# Editing a nanobody against an Aeropyrum protein

The target is a plant antimicrobial peptide domain-containing protein from Aeropyrum, or possibly one domain of it.

Target sequence: MGSGDNGRESLEEALERTLEELSLLIGKKLVGVALSTYALELVFEDCRVVAVSPSPGIPELRVSSLEEGECRCLKECLEKHGIGKEETQDCMDACIESTYKEAGGGEG

The binder is a 113-residue nanobody that starts as: QVQLVESGGGLVQPGRSLRLSCAASGYDFGGLYVAWYRQAPGKQRELVASIFLSDFIKYADSVKGRFTISRDNGKNTVYLQMNSLKPEDTAVYYCNVRSLGYWGQGTQVTVSS

Predicted structure:
């Protein structure tokens, strides 16, 4: 018998999984945001990222994680300079470079 | 195992365009800080452009207005669109996932008449 199981999640299953992933964020502080034409990204204190993207029907939600150093840099730079400022972009580059110095984070 | 694969390099005349791609497999680098670097013979490697999340983007002064970095997290790929190419853009271009220390093999871009 071939695979008769659904290789695709049903809508209800996807919603339940998404709710379960989001529930891990209850009580966590929002520490960063990003917005572009194609996504809203919310960053939480445990470095989890919720990305919301438009799609036909229900918006696509993804939960992922930043590396700890990236997350720390984002929190610092937003606290110092705020959202949407050129200084924040410069701060992010400098912080990432300092945190992962020596050519691409191989410092270890 | 993580692999980064660069593509899109070549030989072009000044004023033309190329689009470089950096595709990852074995790891989802969505949202992570990714940068394009370049290194010309006899010179130090220099940052060309970087992207973090979807909207934290920076360019080297020498490429502003000509190059555009972008990402498609659904394809786990970062792009560098290079317009109005100049001979001084000739270099090997590398992509790098900065926090993880992963590098691609590089793709040669040569701009000459």
């Amino acid at each position: 018998m071939g695979s008769g199981d659904n290789g695709r999640e049903s809508l209800e299953e996807a919603l339940e999984r998404t709710l379960e992933e989001l529930s891990l964020l209850i009580g966590k502080k929002l520490v960063g945001v990003a917005l572009s034409t194609y996504a809203l990204e919310l960053v939480f204190e445990d470095c989890r990222v919720v990305a919301v993207s438009p799609s036909p029907g229900i918006p696509e939600l993804r939960v992922s994680s930043l590396e700890e150093g990236e997350c720390r840099c984002l929190k610092e730079c937003l606290e110092k300079h705020g959202i949407g400022k050129e200084e924040t972009q410069d701060c992010m580059d400098a912080c990432i470079e300092s945190t992962y110095k020596e050519a691409g984070g191989g410092e270890g | 195992q993580v692999q980064l694969v660069e593509s899109g390099g070549g030989l072009v005349q000044p004023g033309r365009s190329l689009r470089l791609s950096c595709a990852a497999s074995g790891y989802d680098f969505g949202g992570l800080y990714v940068a394009w670097y370049r290194q010309a013979p006899g010179k130090q490697r220099e940052l060309v452009a970087s992207i973090f999340l979807s909207d934290f983007i920076k360019y080297a002064d020498s490429v502003k207005g000509r190059f555009t970095i972008s990402r498609d997290n659904g394809k786990n790929t970062v792009y560098l669109q290079m317009n109005s190419l100049k001979p001084e853009d000739t270099a090997v271009y590398y992509c790098n996932v900065r926090s993880l220390g992963y590098w691609g093999q590089g793709t040669q871009v040569t701009v000459s008449s």

The target's site spans strands bearing Ala34, Ser36, Glu41 and Arg62, a loop with Leu66 and Glu67, and helices where hydrophobic Leu74, Met92 and Ile96 mix with acidic Glu70, Asp93 and Glu97. Numbering runs sequentially along each chain and follows no antibody scheme.

All structures and binding changes here come from computation, with nothing measured in the lab. Each design edits the incumbent, the best binder so far, and is compared with it.

## Design 1: p.Ser54Thr

Is p.Ser54Thr affinity-enhancing, affinity-reducing or neutral?

Result: Strongly affinity-reducing, by prediction. In the binder's CDR2 loop, Ser54 hydrogen-bonds to target Ser36 and Glu41. With threonine, no reliable complex emerges. The added methyl group may be awkward in this setting, but there are no new contacts to check that against. The starting design stays.

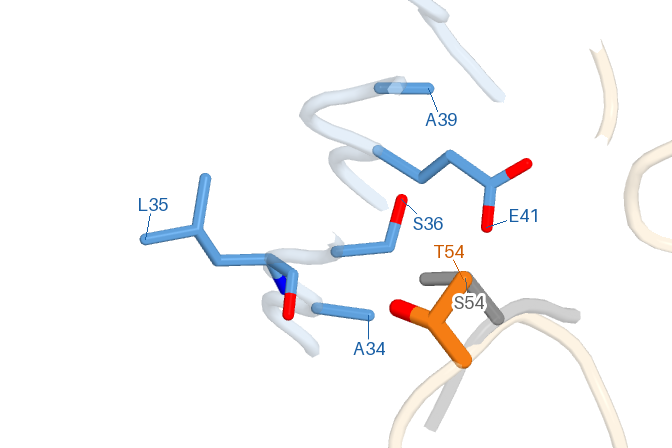
Binder p.Ser54Thr, old side chain gray and new one orange, with target Ser36 and Glu41 in blue. Only one of the repeated predictions is pictured each time, with dashes for its possible hydrogen bonds; the description keeps to bonds found in a majority of the models.

## Design 2: p.Phe56Tyr

Does p.Phe56Tyr hurt binding?

Result: No, it is predicted to help. Phe56 in CDR2 rests against target Leu74, Thr88, Gln89 and Met92. Tyrosine keeps the last two, touches target Ala34 and hydrogen-bonds to the backbone of Val33. Its hydroxyl plausibly adds a polar anchor while the ring still packs. This becomes the incumbent.

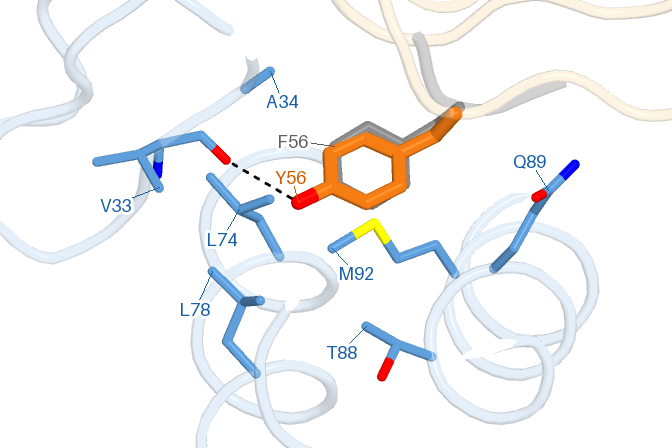
Binder p.Phe56Tyr among target Val33, Ala34, Gln89 and Met92.

## Design 3: p.Leu32Lys/p.Ser54Lys/p.Ile57Pro/p.Arg98Lys

Do these four edits disrupt association with the target?

Result: Yes, predicted association is severely disrupted. Beforehand, binder Leu32 touches target Leu66 and Glu70, and binder Arg98 touches target Tyr100; afterwards the nanobody cannot be placed with confidence. Lysine may crowd Ser54's spot on the strands, or proline may upset binder Ile57's backbone hydrogen bond to target Gln89. No single cause is isolated, and the set is dropped.

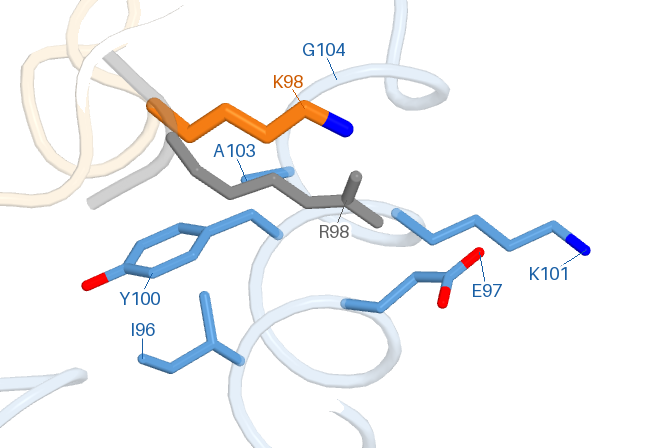
Binder p.Arg98Lys near target Ile96, Glu97 and Tyr100.

## Design 4: p.Asp28Ser/p.Gly31Leu/p.Leu32Asn/p.Ser99Arg

What happens to binding in this variant?

Result: It is expected to go down. In CDR1, Ser28 gives up the salt bridge to target Arg62, although Leu31 reaches target Val49 and Asn32 bonds to the target backbone. In CDR3, Arg99 trades serine's contacts with target Glu70 and Tyr100 for a salt bridge to Glu67. The binder also shifts position, so blame is hard to assign. The incumbent holds.

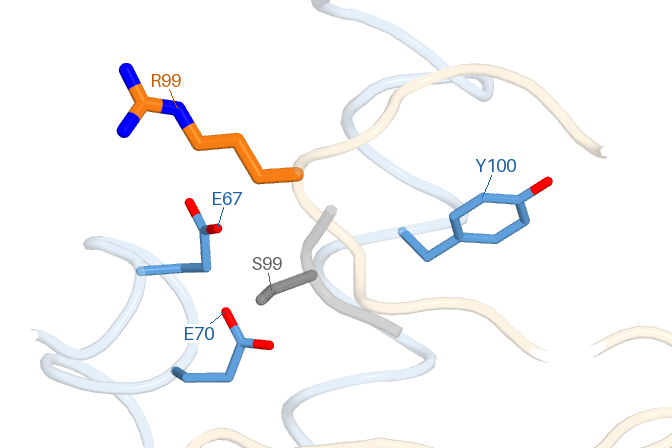
Binder p.Ser99Arg beside target Glu67, Glu70 and Tyr100.

## Design 5: p.Ser50Arg/p.Leu100Arg

How would you characterise this pair's effect on binding?

Result: Very unfavourable: computed binding suffers badly. Binder Arg50 turns a hydrogen bond with target Asp93 into a salt bridge, and binder Arg100 adds one to target Glu67, which leucine only touches. However, binder Phe52 loses target Ile96, and binder Leu53 loses target Val49 and Leu74. The lost hydrophobic packing may outweigh the charge pairs. The variant is discarded.

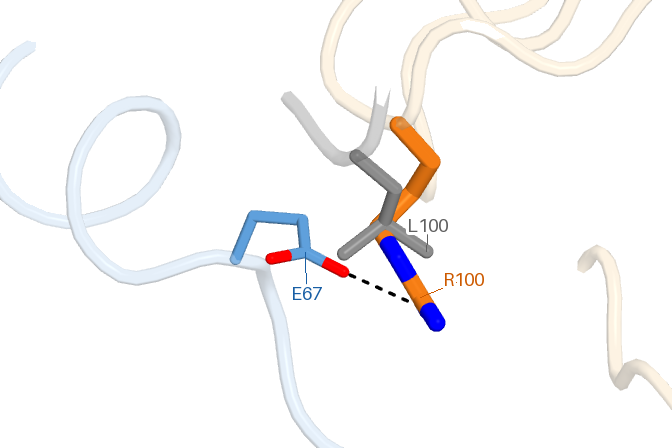
Binder p.Leu100Arg with target Glu67.

## Design 6: p.Leu32Lys/p.Ser50Arg/p.Ser54Thr/p.Arg98Lys

Would you class this combination as affinity-enhancing, affinity-reducing or neutral?

Result: Affinity-enhancing, as modelled, and all four edits carry forward. Binder Lys32 exchanges leucine's contact with target Leu66 for Glu67 and a hydrogen bond to the Ser65 backbone. Binder Arg50 engages target Gln89 and Asp93, while binder Lys98 adds a salt bridge to target Glu97. Positive charge plausibly suits this acidic helix.

Binder Thr54 keeps hydrogen bonds to target Ser36 and Glu41 and nestles against Ala34, Leu35 and Ala39. The same edit fares very poorly alone in design 1, so its value apparently depends on the surrounding sequence. No one edit can claim the gain.

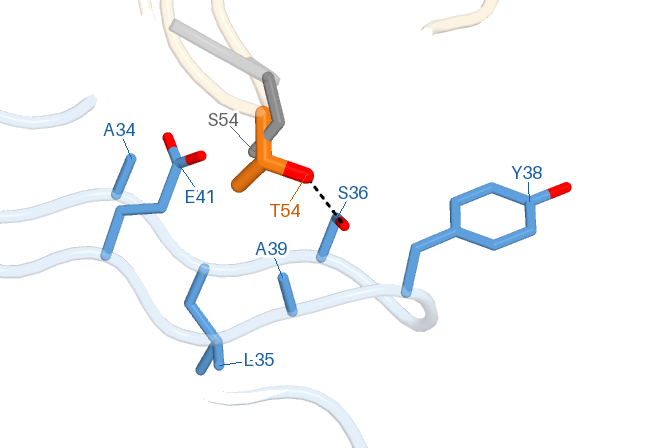
Binder p.Ser54Thr among target Ala34, Leu35, Ser36, Ala39 and Glu41.

## Design 7: p.Gly30Thr/p.Thr54Asn/p.Asp55Leu/p.Ser99Trp

Does this set hurt binding?

Result: Yes, it hurts predicted binding. Binder Thr30 gains hydrogen bonds to target Arg62 and Ser64, and binder Trp99 adds contact with target Glu70. Yet in CDR2, Asn54 retains only target Glu41 of threonine's partners, and Leu55 loses aspartate's bonds to target Leu35 and Gln89. The CDR2 losses may dominate. The incumbent remains.

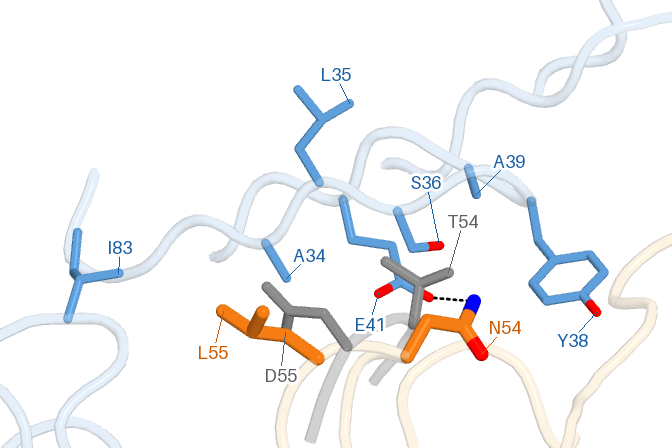
Binder p.Thr54Asn/p.Asp55Leu near target Ala34, Leu35, Ser36 and Glu41.

## Design 8: p.Gly30Leu/p.Leu100Arg

Does this pair disrupt association with the target?

Result: No, modelled association is promoted. Gly30 in CDR1 only grazes the target, whereas leucine lies across target Val49, Ala51, Arg62 and Ser64, probably burying a partly hydrophobic strand surface. In CDR3, Leu100 has no lasting contact by now, and arginine forms a salt bridge to target Glu67. Either or both may be responsible, and both join the incumbent.

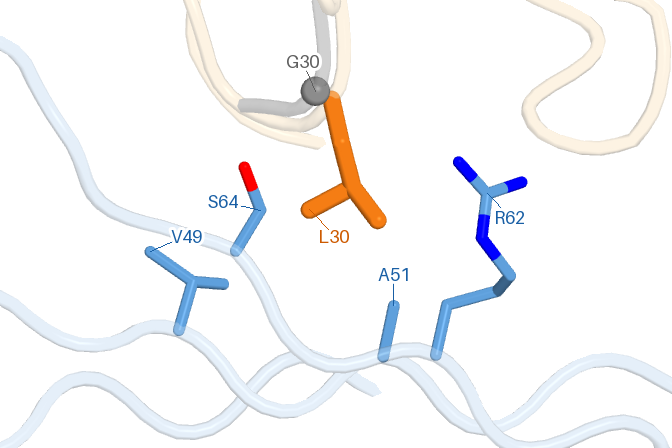
Binder p.Gly30Leu with target Val49, Ala51, Arg62 and Ser64.

## Design 9: p.Tyr27Lys

What happens to binding with p.Tyr27Lys?

Result: It is predicted to fall. Tyr27 in CDR1 hydrogen-bonds to target Glu67, but lysine finds no stable partner, and binder Arg100 loses its packing against that glutamate. An opposite charge seems of little use unless it is held in position. Tyrosine stays.

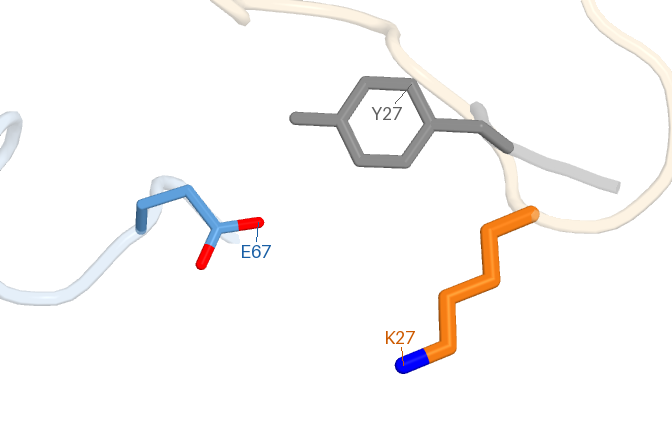
Binder p.Tyr27Lys near target Glu67.

## Design 10: p.Leu53Trp

How would you describe the effect of p.Leu53Trp?

Result: Highly unfavourable: predicted binding drops sharply. Leu53 in CDR2 fits among target Ala34, Val43 and Leu74; tryptophan keeps only Val43. Binder Arg50 and Thr54 also lose their hydrogen bonds to target Gln89 and Ser36, respectively. The large ring probably overfills this hydrophobic recess and displaces its neighbours. Leucine is kept.

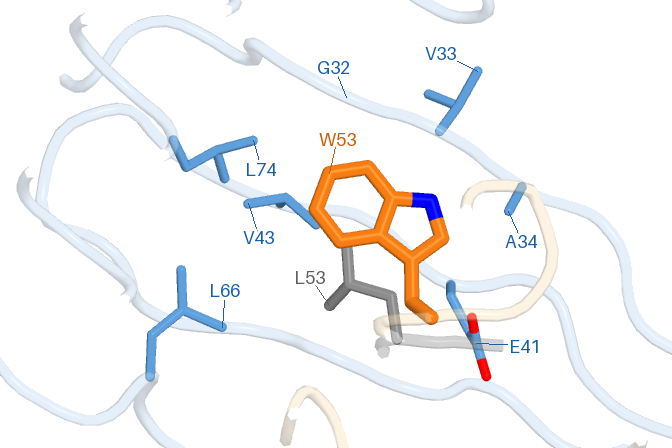
Binder p.Leu53Trp among target Ala34, Val43 and Leu74.

## Design 11: p.Thr54Arg

Is p.Thr54Arg affinity-enhancing, affinity-reducing or neutral?

Result: Affinity-reducing, as computed. Arginine preserves the hydrogen bonds to target Ser36 and Glu41 but gives up packing against Ala34 and Leu35. A long, flexible chain seems to fit these strands less snugly than compact threonine, which stays.

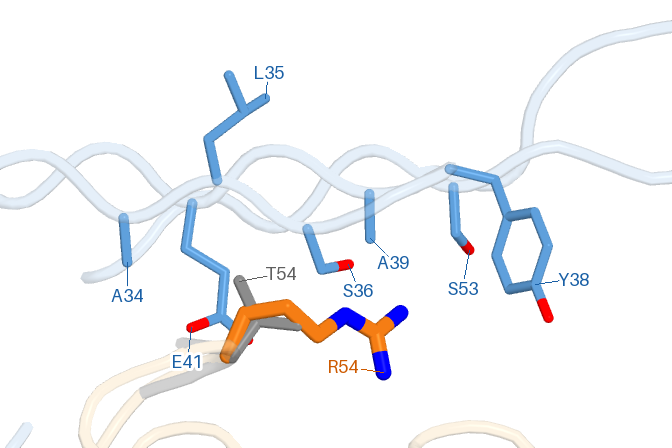
Binder p.Thr54Arg beside target Ala34, Leu35, Ser36 and Glu41.

## Design 12: p.Gly101Gln

Does p.Gly101Gln hurt binding?

Result: No, predicted binding is essentially unchanged. Gly101 in CDR3 just brushes target Ala103 and Gly104, while glutamine leans on target Glu102. A contact so near the target's glycine-rich, presumably mobile tail may add little. The incumbent keeps glycine.

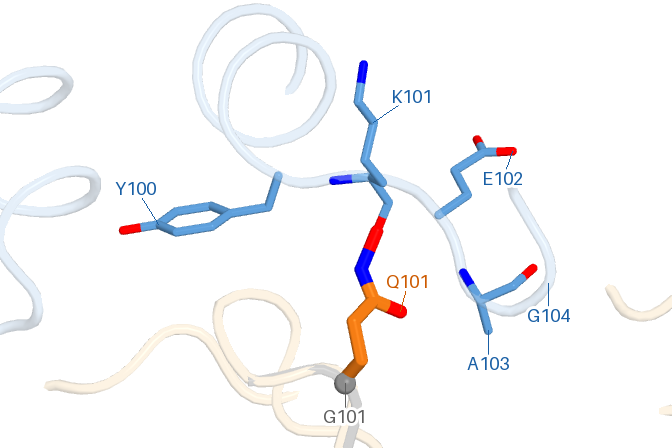
Binder p.Gly101Gln near target Glu102, Ala103 and Gly104.

## Design 13: p.Tyr33Arg/p.Leu53Ile/p.Tyr56Gly/p.Ser99Arg

Do these edits disrupt association?

Result: Yes, severely in the prediction, which yields no dependable complex. In the incumbent, Tyr33 contacts target Glu70, Asp93 and Ile96, and Tyr56 covers target Leu74, Gln89 and Met92. Removing both rings probably strips packing from the helices, though the reshaped binder residue 53 and the longer residue 99 may contribute. None is adopted.

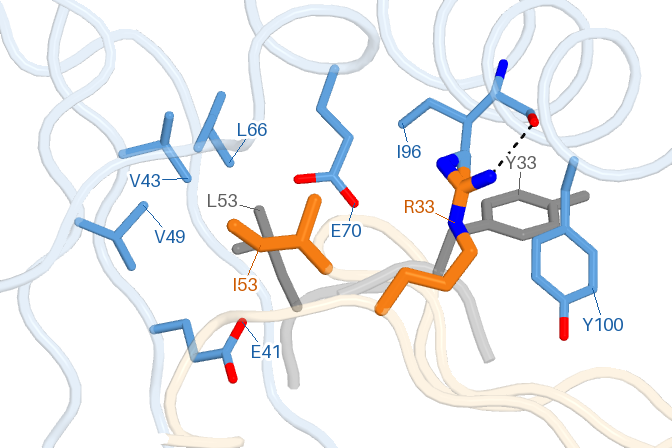
Binder p.Tyr33Arg/p.Leu53Ile with target Val43, Leu66, Glu70 and Ile96.

## Design 14: p.Phe52Leu/p.Leu53Lys/p.Asp55Arg/p.Tyr56Ser

Where does binding go with these four CDR2 edits?

Result: It is expected to go far down, and no convincing arrangement appears. Binder Phe52, Leu53 and Tyr56 normally gather around target Leu74, while binder Asp55 bonds to the target's Leu35 backbone. Replacing two aromatic rings and adding positive charges plausibly dismantles this largely hydrophobic cluster. The incumbent stands.

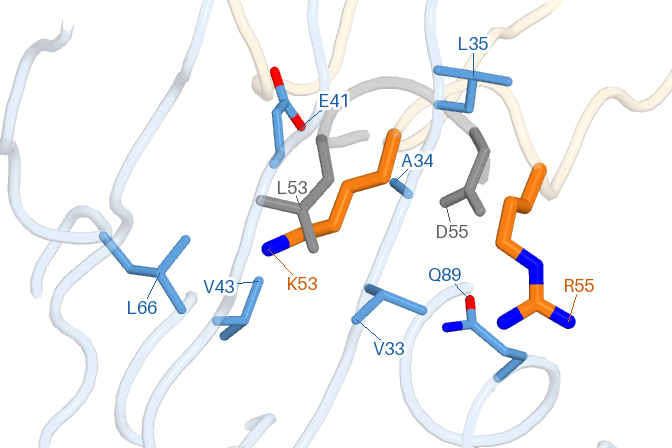
Binder p.Leu53Lys/p.Asp55Arg near target Ala34, Leu35 and Val43.

## Design 15: p.Lys32Arg/p.Leu53His/p.Thr54Tyr/p.Gly101Lys

How would you characterise this combination's effect?

Result: Very unfavourable: modelled binding suffers greatly, and the binder's placement is uncertain. Histidine brings polarity to binder Leu53's hydrophobic seat, and tyrosine may be too bulky where binder Thr54 meets the strands. These are only suspects, since binder Lys32, which bonds to target Ser65, and peripheral Gly101 change too. The set is dropped.

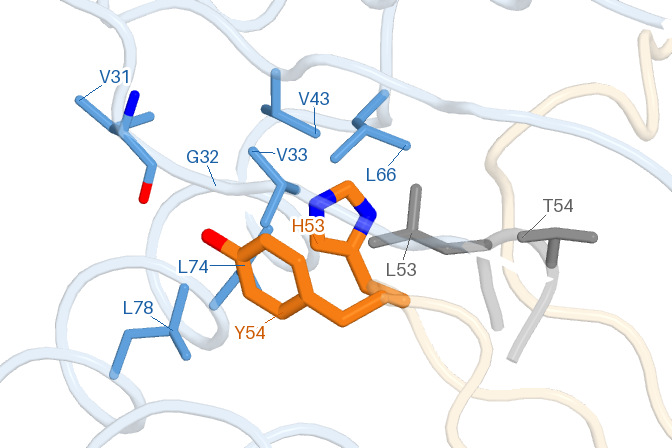
Binder p.Leu53His/p.Thr54Tyr, superimposed on the incumbent's pose, with target Val33, Val43, Leu66 and Leu74.

## Design 16: p.Thr54Lys

Would you class p.Thr54Lys as affinity-enhancing, affinity-reducing or neutral?

Result: Strongly affinity-reducing, by prediction. Lysine keeps the backbone hydrogen bond to target Glu41 but loses threonine's bond to Ser36 and its packing against Ala34 and Leu35. Binder Lys58 also loses its salt bridge to target Asp90. Design 11 preserves both of these polar links, which may explain why arginine costs less. Threonine remains.

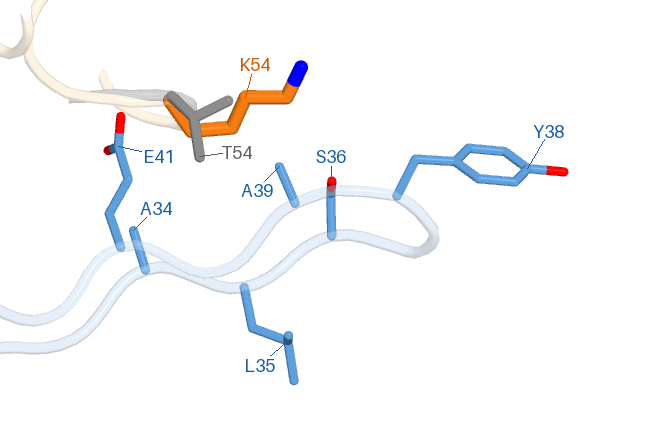
Binder p.Thr54Lys among target Ala34, Ser36, Ala39 and Glu41.

## Design 17: p.Ser99Asp

Does p.Ser99Asp hurt binding?

Result: Yes, computed binding weakens. Like Ser99 in CDR3, aspartate touches target Glu67 and Tyr100, but it brings a negative charge close to the glutamate. Binder Arg100 also loses packing there. Repulsion is the likely cause, and serine stays.

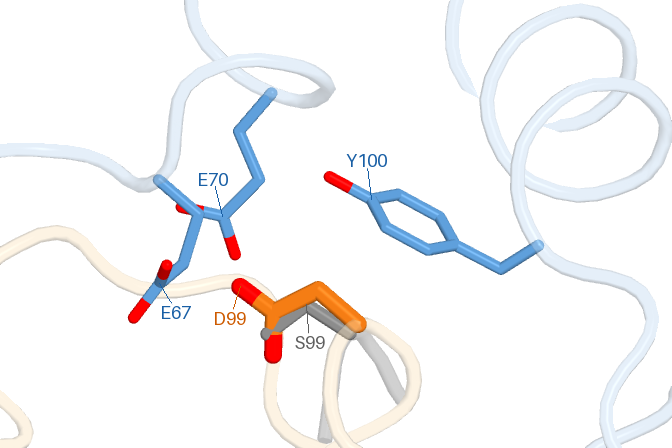
Binder p.Ser99Asp beside target Glu67, Glu70 and Tyr100.

## The final design and what the target wants

The overall best is design 8: QVQLVESGGGLVQPGRSLRLSCAASGYDFLGKYVAWYRQAPGKQRELVARIFLTDYIKYADSVKGRFTISRDNGKNTVYLQMNSLKPEDTAVYYCNVKSRGYWGQGTQVTVSS

It carries p.Gly30Leu/p.Leu32Lys/p.Ser50Arg/p.Ser54Thr/p.Phe56Tyr/p.Arg98Lys/p.Leu100Arg. Its interface is modelled with confidence, and it is predicted to bind far better than the starting nanobody.

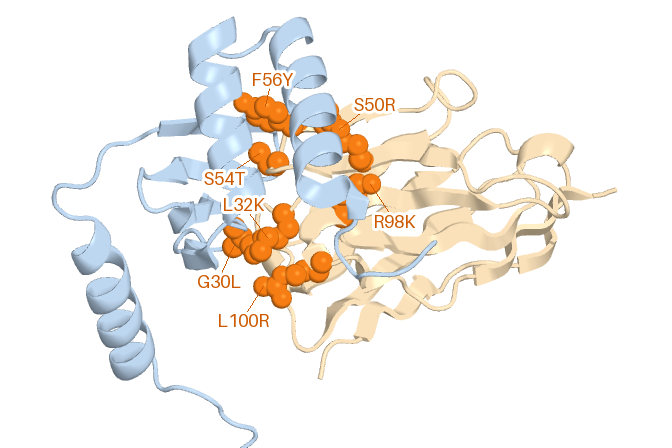
The final complex, target pale blue and binder pale orange, with side chains that differ from the start as orange spheres.

The predictions favour a hydrophobic centre in CDR2, with binder Phe52, Leu53 and Tyr56 covering target Val43, Leu74 and Met92. Leucine suits binder position 53 much better than tryptophan, and tyrosine suits 56 better than phenylalanine. Position 54 prefers a small hydroxyl-bearing side chain facing target Ser36: serine in the starting context, threonine in the final one.

Around that centre, they favour positive side chains that reach the target's acids: binder Arg50 and Lys58 at target Asp93, binder Lys98 at target Glu97, and binder Arg100 at target Glu67. CDR1 contributes hydrogen-bonding Tyr27, Lys32 and Tyr33, hydrophobic Leu30, and acidic Asp28 opposite target Arg62. Most of these are never tested alone, so their individual worth is uncertain.

The predictions argue against great bulk at binder position 53, long side chains at 54, lysine at 27, negative charge at 99, and combinations that remove the interface's aromatic rings. New salt bridges appear worthwhile only when the central packing survives.